# A nanobody against the PAN1 EH domain

The target is an EH domain of the actin cytoskeleton-regulatory complex protein PAN1 from Kluyveromyces lactis: DQAKFEKLFRSVVTPGSNTITGDQCRNILVKSGLQPHQLAKIWTLSDTNKAGVLLFPEFALAMYLVNSVLQGDSIPYELDSRTKAEVSSF

The starting binder is a 118-residue nanobody: EVQLVESGGGVVQPGGSLRLSCAASGFTISSYWMYWYRQAAGIERELIATILTDGGTNYVDSVKGRFTISRDNSENTMYLQMNSLRAEDTGLYYCARAPPRGFEPDYWGQGTLVTVSS

This is the structural model for those sequences.
Amino acid sequence: DQAKFEKLFRSVVTPGSNTITGDQCRNILVKSGLQPHQLAKIWTLSDTNKAGVLLFPEFALAMYLVNSVLQGDSIPYELDSRTKAEVSSF
Amino acid sequence: EVQLVESGGGVVQPGGSLRLSCAASGFTISSYWMYWYRQAAGIERELIATILTDGGTNYVDSVKGRFTISRDNSENTMYLQMNSLRAEDTGLYYCARAPPRGFEPDYWGQGTLVTVSS
């Protein structure tokens, strides 16, 4: 699944860029069928650097959270330390 | 001043159709993501349809195939065509505008009531 997310990331970002903008990511996330307040929480959790854009590990986290919610899990209030470490290790 | 005014709600039998309108003023509708939400009694508002600035559309599963969001940029108006209506579609329908950055609406209309009953 990481390879699928990397391919999607590459297809959306501006050539030469290593970040996905909020607008680019919003276009992908809105197709999930999740509610806007869910997507807003996912974005806030995924933008771990508070940069307003996502690097690939942060984008992969956003997609993981979307899939988790679609499977019936709730969105965490904050990331646990293991998840934060996994995002940082990408 | 940004305003959104819904119209077209009413009473309809199951299997019937309605077309809702959302007239926008104070901004250009095609420059923003636009939403339709609905609210049934005792339930929080839920997004049901989105139209993006490029014209792309998205729907929640419960309305996919039955509802169509569209817009007429020359009239600065968004529409929701609702076909094959069911009792569970009964509720207050709102149009809403998404901000340039973010997901949650920054402006809402007042809502138009749709009642599906035999």

The site is mostly helical and runs from target Thr21 to Trp43. The nanobody's CDR3 lies against target Arg26, Leu29, Pro36, His37, Leu39 and Ala40. CDR1 and CDR2 meet over target Val30, while the framework reaches target Gln35 and Pro36. Numbering is sequential along each chain, with no antibody scheme applied.

All structures and outcomes here are computed predictions, untested by experiment. Each design is built on, and compared with, the best so far, called the incumbent.

## CDR3 and CDR2 along the Asp23–Lys31 stretch of the target

The first substitution, R101N, replaces a CDR3 arginine that only grazes target Arg26. Once it is made, the predicted interaction is undermined, and the starting design stays. The variant has no reliable pose, and so faint an original contact does not explain the loss.

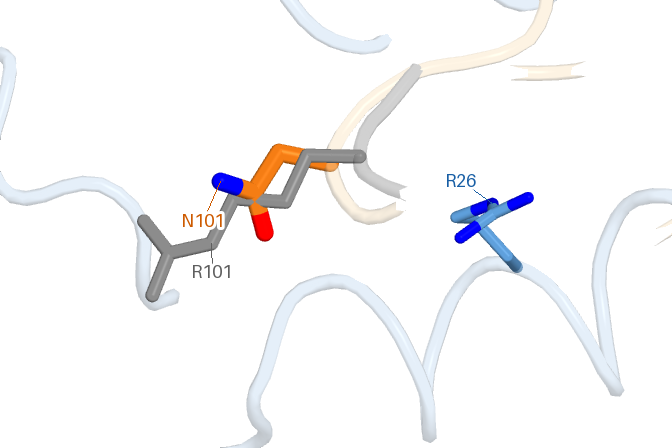
R101N beside target Arg26, with the old side chain gray, the new one orange and target residues blue. Here and below, any dashes link polar atoms that lie close in one sampled model; a bond that most other predictions lack is treated as absent in the text.

Next comes I29S/N58Y/P99G/G102S. Binder Ile29 has no steady contact, Asn58 hydrogen-bonds to the backbone of target Val30 and rests on Lys31, and the backbones of binder Pro99 and Gly102 hydrogen-bond to target Arg26. The predicted consequence for complex formation is a loss. No dependable pose emerges, and the blame cannot be assigned to any one substitution.

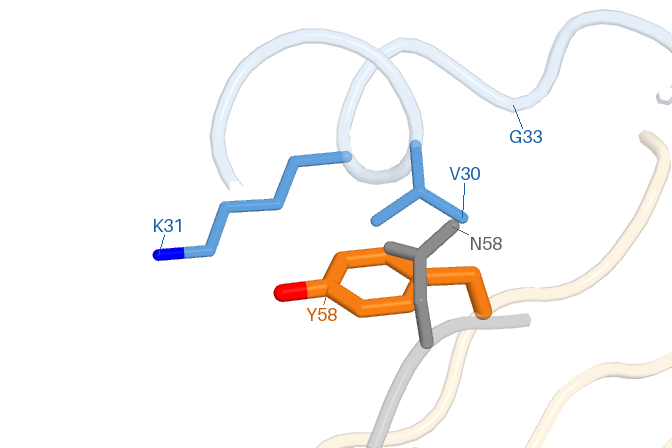
N58Y with target Val30, Lys31 and Gly33.

L52T/T53S/N58Y/R101N changes Asn58 and Arg101 again, along with CDR2's Leu52, which lies against target Val30, and Thr53, which has no steady partner. In the prediction, this set outperforms the incumbent and takes its place. Tyr58 lies across target Val30 and Lys31, and Asn101 sits against target Asp23, hydrogen-bonding to its backbone. Thr52 and Ser53 make no lasting contact, and Pro100 loses its backbone hydrogen bond to target Arg26. Both N58Y and R101N have already appeared in losing designs, so their value probably depends on the surrounding sequence.

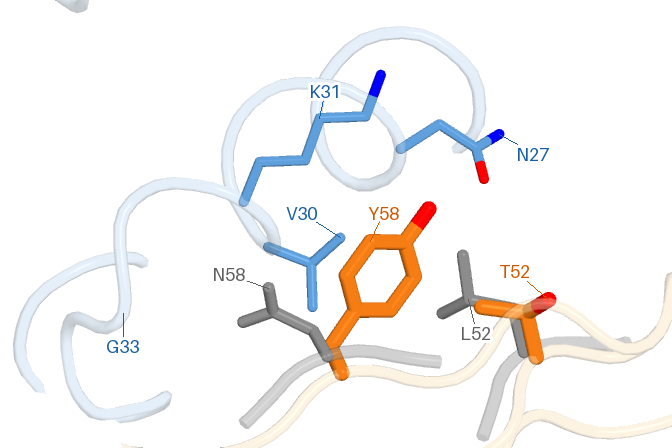
N58Y and L52T with target Asn27, Val30, Lys31 and Gly33.

Y58I swaps the ring covering target Val30 and Lys31 for a branched aliphatic side chain. Once it is introduced, the modelled interaction weakens. Ile58 still touches both residues, and binder Phe103 now reaches target Val30, but Asn101 loses its hydrogen bond to the backbone of target Asp23. A broad ring may cover the valine and the lysine's aliphatic stem better than isoleucine can.

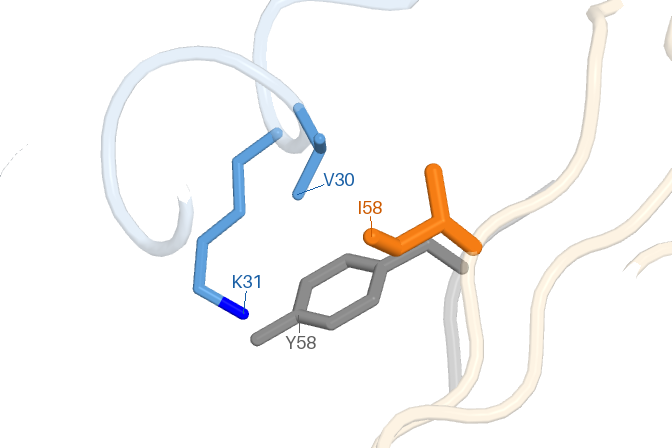
Y58I with target Val30 and Lys31.

## CDR3 and the hydrophobic pocket

Y58S/N101Q/F103R/E104I alters the contacts of Tyr58 with target Val30 and Lys31, Asn101 with target Asp23, and Glu104 with target His37 and Ala40. It also replaces Phe103, which occupies a pocket formed by target Arg26, Leu29, Pro36, Leu39, Ala40 and Trp43. This variant is predicted to be a far weaker binder, with no trustworthy pose. Putting a positive charge into a mostly nonpolar pocket beside Arg26 is a plausible cause, though it is not isolated here.

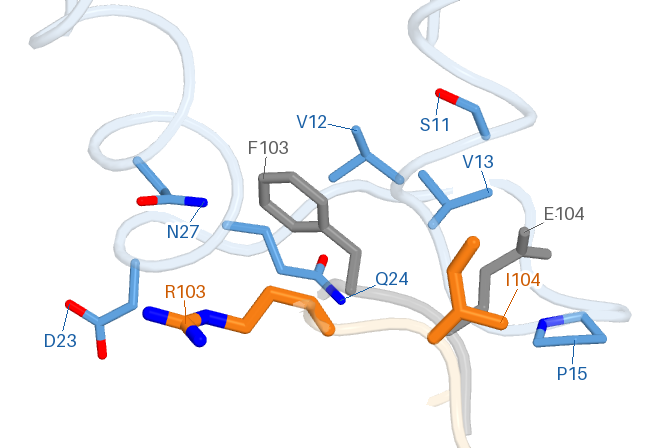
F103R and E104I, with the old binder laid onto the new pose, near target Ser11, Val12, Val13, Pro15, Asp23, Gln24 and Asn27.

A98P/P99G/N101G/G102S reworks the loop leading to Phe103. Ala98 brushes target Arg26, the Pro99 and Gly102 backbones hydrogen-bond to that arginine, and Asn101 engages target Asp23. With these substitutions made, the computed interaction is weaker. Pro98 and Gly99 only skim Arg26, so the bond from position 99 is gone, while Gly101 and Ser102 make backbone hydrogen bonds to target Asp23 and Arg26, respectively. Trading proline for glycine at 99 may loosen the loop, but the other changes could contribute.

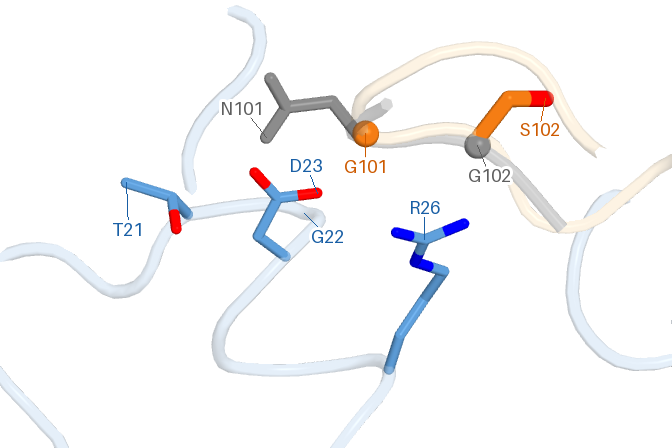
N101G and G102S with target Thr21, Gly22, Asp23 and Arg26.

## CDR1 over target Arg26, Asn27 and Val30

W33V shrinks the CDR1 tryptophan that spans target Arg26, Asn27 and Val30. The predicted effect on complex formation is probably a loss, and the incumbent stays. Val33 reaches only Arg26, binder Tyr58 shifts from target Val30 to Gly33, and Phe103 picks up target Val30. Valine seems too small to bridge neighbouring helical turns as the indole does.

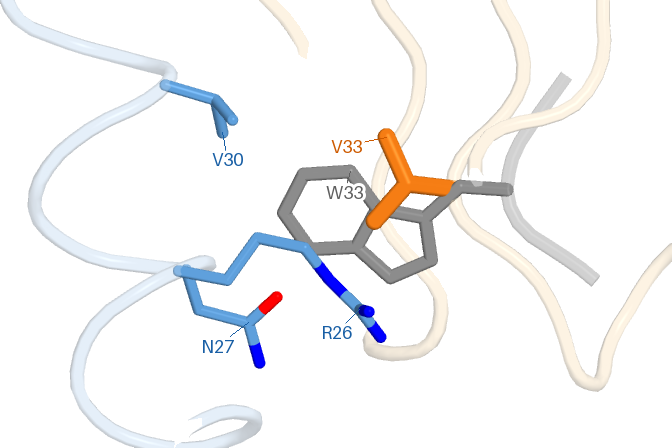
W33V with target Arg26, Asn27 and Val30.

W33Q/E104T changes the same tryptophan together with Glu104, which leans on target His37 and Ala40. The pair is predicted to underperform the incumbent by a wide margin, and the binder cannot be placed with confidence. Loss of the indole's broad surface would fit the valine result, although E104T may share the responsibility.

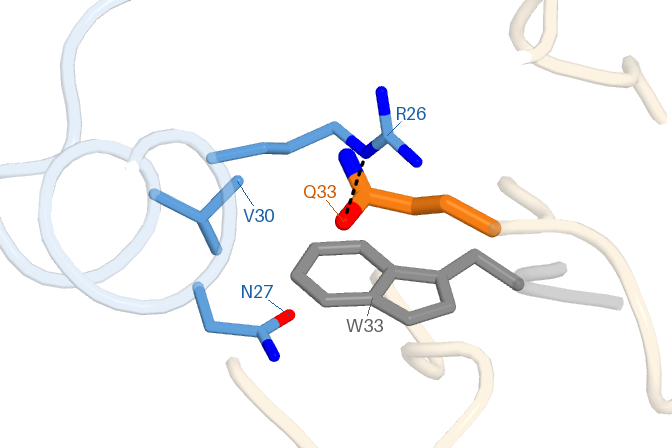
W33Q with target Arg26, Asn27 and Val30.

## The CDR3 and CDR2 edges of the interface

P100Y puts an aromatic residue in place of a CDR3 proline that scarcely meets target Arg26. Once it is introduced, the predicted interaction weakens sharply, leaving no reliable pose. Since the proline touches so little, its likely job is to restrict the backbone and hold its neighbours in position, though the tyrosine may also be too bulky.

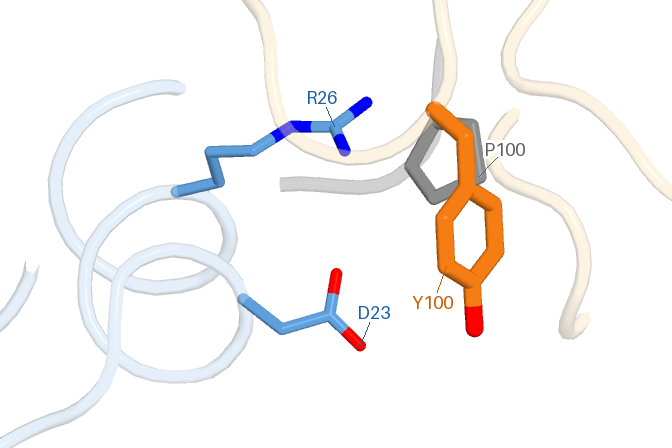
P100Y with target Asp23 and Arg26.

Y58L returns to the CDR2 tyrosine lying on target Val30 and Lys31. This variant is expected to be a weaker binder than the incumbent. Leu58 keeps Val30 but not Lys31, and binder Tyr35 loses contact with target Pro36. With leucine and isoleucine both falling short, hydrophobicity alone seems insufficient here, and tyrosine's reach or flat face probably matters.

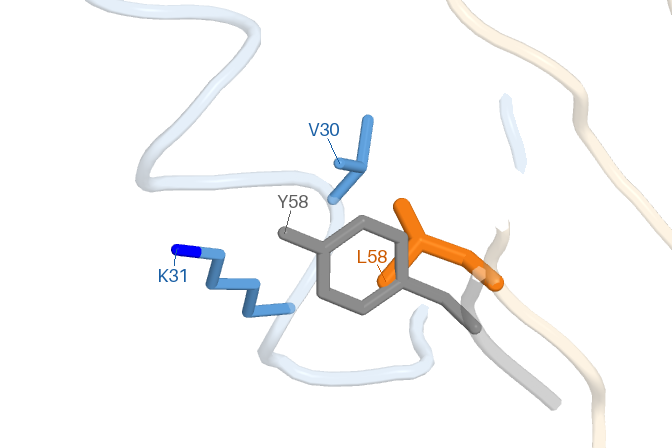
Y58L with target Val30 and Lys31.

I29L/T52L/N101R/G102S changes binder Ile29 and Thr52, neither in steady contact, plus Asn101 at target Asp23 and Gly102 at target Arg26. Once the set is made, the modelled interaction is undermined. Binder Leu29 has no steady partner, Leu52 regains target Val30, Arg101 forms a salt bridge with target Asp23, and Ser102 keeps the backbone bond to target Arg26. However, Pro99 loses its own bond to that arginine, and Phe103 loses target Trp43. The added contacts may come at the price of a poorly seated CDR3.

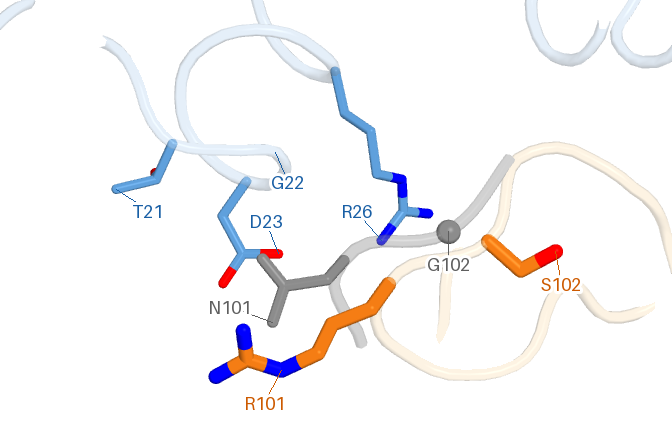
N101R and G102S with target Thr21, Gly22, Asp23 and Arg26.

## The CDR3 loop around target Arg26

I29S/A98P replaces binder Ile29, which has no steady target contact, and Ala98, which only brushes target Arg26. The predicted consequence for complex formation is a large gain, and this design becomes the incumbent. The contacts do not explain it, since Ser29 and Pro98 touch no more than their predecessors. Proline may preorganize CDR3, or serine may alter how CDR1 sits, but neither is tested alone. Each appeared earlier in a losing set that also carried P99G and G102S.

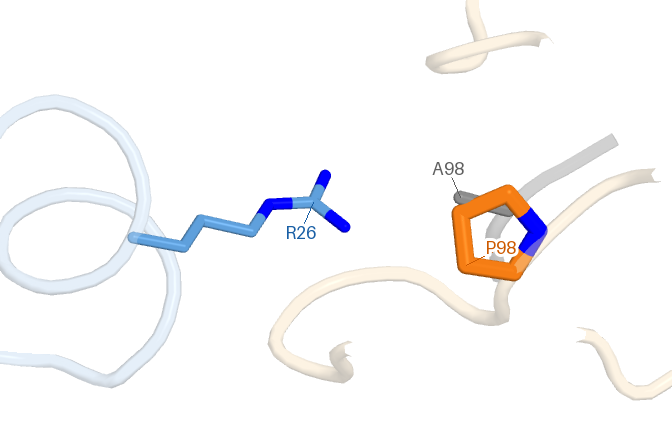
A98P beside target Arg26.

G102K adds a long, positively charged side chain where glycine's backbone hydrogen-bonds to target Arg26. It outperforms the incumbent in the prediction and is carried forward. Lys102 keeps that bond, while neighbouring Asn101 gains a hydrogen bond to the backbone of target Gly22, another from its own backbone to target Asp23, and packing against that aspartate. The benefit therefore looks indirect, perhaps a loop shape that fits this end of the helix better.

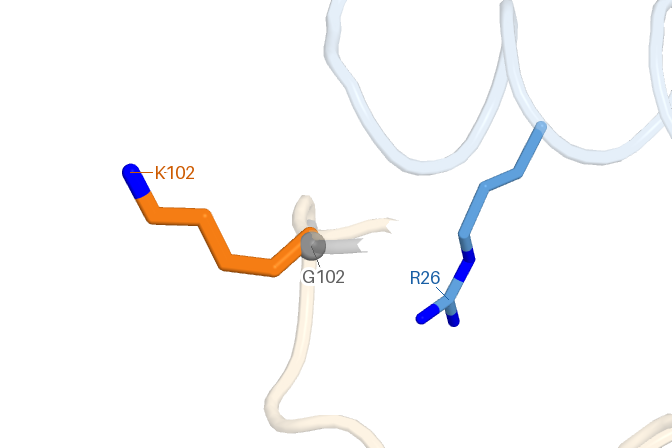
G102K beside target Arg26.

P98D/P100W/K102D/F103M removes Pro98 and Pro100, both lightly touching target Arg26 and the latter also Asp23. It also replaces Lys102, backbone-bonded to target Arg26, and the pocket-filling Phe103. Once these are introduced, the computed interaction weakens greatly, and no convincing pose remains. Lost loop rigidity, a reversed charge and the missing phenyl ring could all contribute.

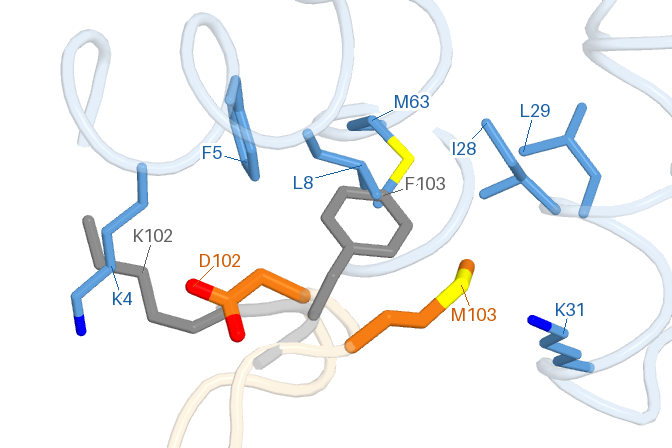
F103M and K102D, with the old binder laid onto the new pose, near target Lys4, Phe5, Leu8, Ile28, Leu29, Lys31 and Met63.

F103E changes only the ring nestled among target Arg26, Leu29, Pro36, Leu39, Ala40 and Trp43. The variant is predicted to be a far weaker binder and has no dependable pose. A carboxylate is costly to strip of water, and nearby Arg26 apparently cannot compensate. Together with the arginine- and methionine-bearing designs, this suggests a pocket suited to a nonpolar ring, though only glutamate is tested alone.

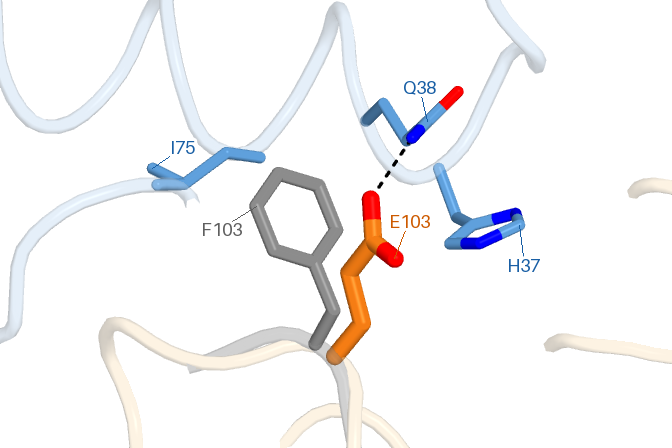
F103E, with the old binder laid onto the new pose, near target His37, Gln38 and Ile75.

## The CDR3 turn beside target Gly22 and Asp23

N101G removes the side chain that rests on target Gly22 and Asp23 and hydrogen-bonds to their backbones. Once it is made, the predicted interaction is about preserved, and the incumbent keeps Asn101. Gly101 retains only the bond from its own backbone to Asp23. The amide's contacts seem to add little net benefit, perhaps because they replace similar bonds to water.

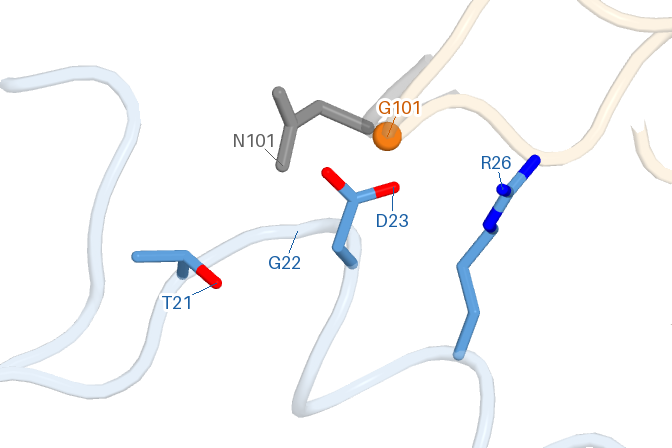
N101G with target Thr21, Gly22, Asp23 and Arg26.

K102S shortens and neutralizes the residue whose backbone holds target Arg26. The computed consequence for complex formation is a loss. Ser102 makes the same hydrogen bond, so the contacts do not account for the difference. Lysine now beats both glycine and serine, possibly through loop conformation or longer-range electrostatics.

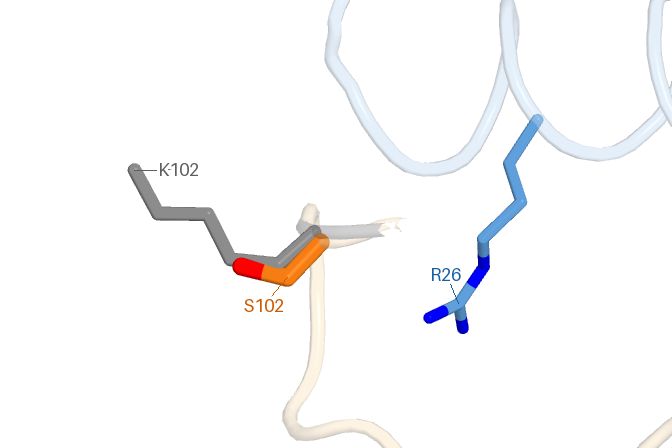
K102S beside target Arg26.

N101R restores the starting arginine in place of the asparagine bonded to target Gly22 and Asp23. It is predicted to underperform the incumbent by a long way. Arg101 touches both residues, keeps its backbone bond to Asp23 and adds a salt bridge there. However, the side-chain bonds to the target backbone disappear, and binder Thr50 loses contact with target Val30. Glycine does without those bonds, so arginine's bulk, or its charge next to Lys102, is the likelier problem. Arginine beat asparagine in the starting design, so the preference appears to depend on context.

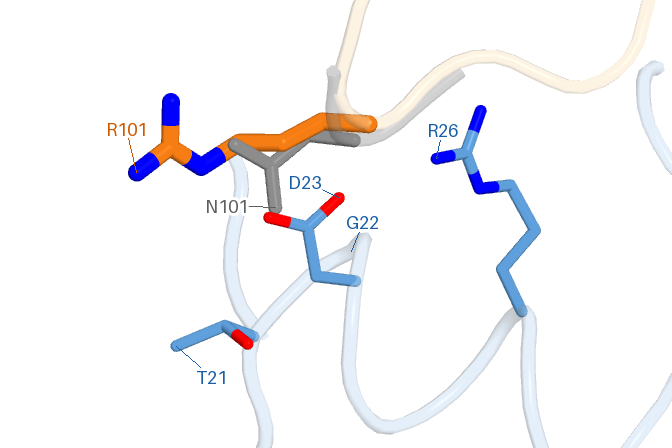
N101R with target Thr21, Gly22, Asp23 and Arg26.

## The whole interface

The best design carries I29S/L52T/T53S/N58Y/A98P/R101N/G102K. It has a confidently modelled interface and is predicted to bind far better than the starting nanobody.

Its sequence is: EVQLVESGGGVVQPGGSLRLSCAASGFTSSSYWMYWYRQAAGIERELIATITSDGGTYYVDSVKGRFTISRDNSENTMYLQMNSLRAEDTGLYYCARPPPNKFEPDYWGQGTLVTVSS

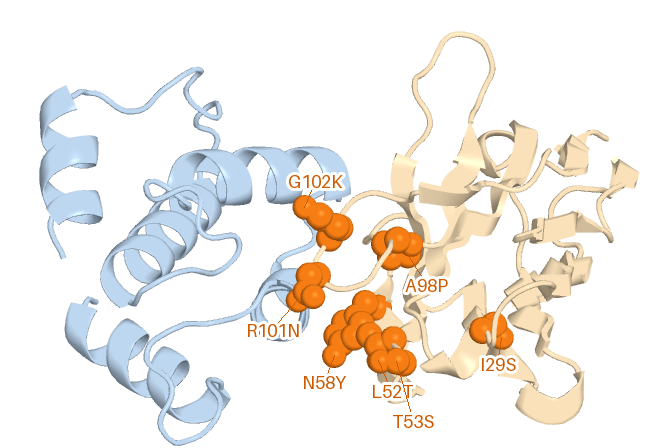
The whole final complex, with the target pale blue, the binder pale orange and side chains that differ from the start as orange spheres.

The predictions favor a binder that places a nonpolar ring, Phe103, in the pocket lined by target Leu29, Pro36, Leu39, Ala40 and Trp43, while the backbone at binder positions 99 and 102 hydrogen-bonds to target Arg26. Around target Val30 they favor broad aromatics: tyrosine at binder position 58 and probably tryptophan at 33. Binder Tyr35, Leu47, Thr50 and Glu104 complete the interface, though none is varied alone.

Loop shape appears to matter as well. The favored binder keeps Pro99 and Pro100, pairs Pro98 with Ser29, and has lysine at 102. In that setting, position 101 does best with a small neutral residue, asparagine or glycine.

The predictions argue against charge at 103, aliphatic replacements at 58, a smaller side chain at 33, serine at 102, and bulky aromatics in place of Pro100. They also discourage arginine at 101 in the improved loop, where it forms a salt bridge with target Asp23 yet gives much weaker predicted binding.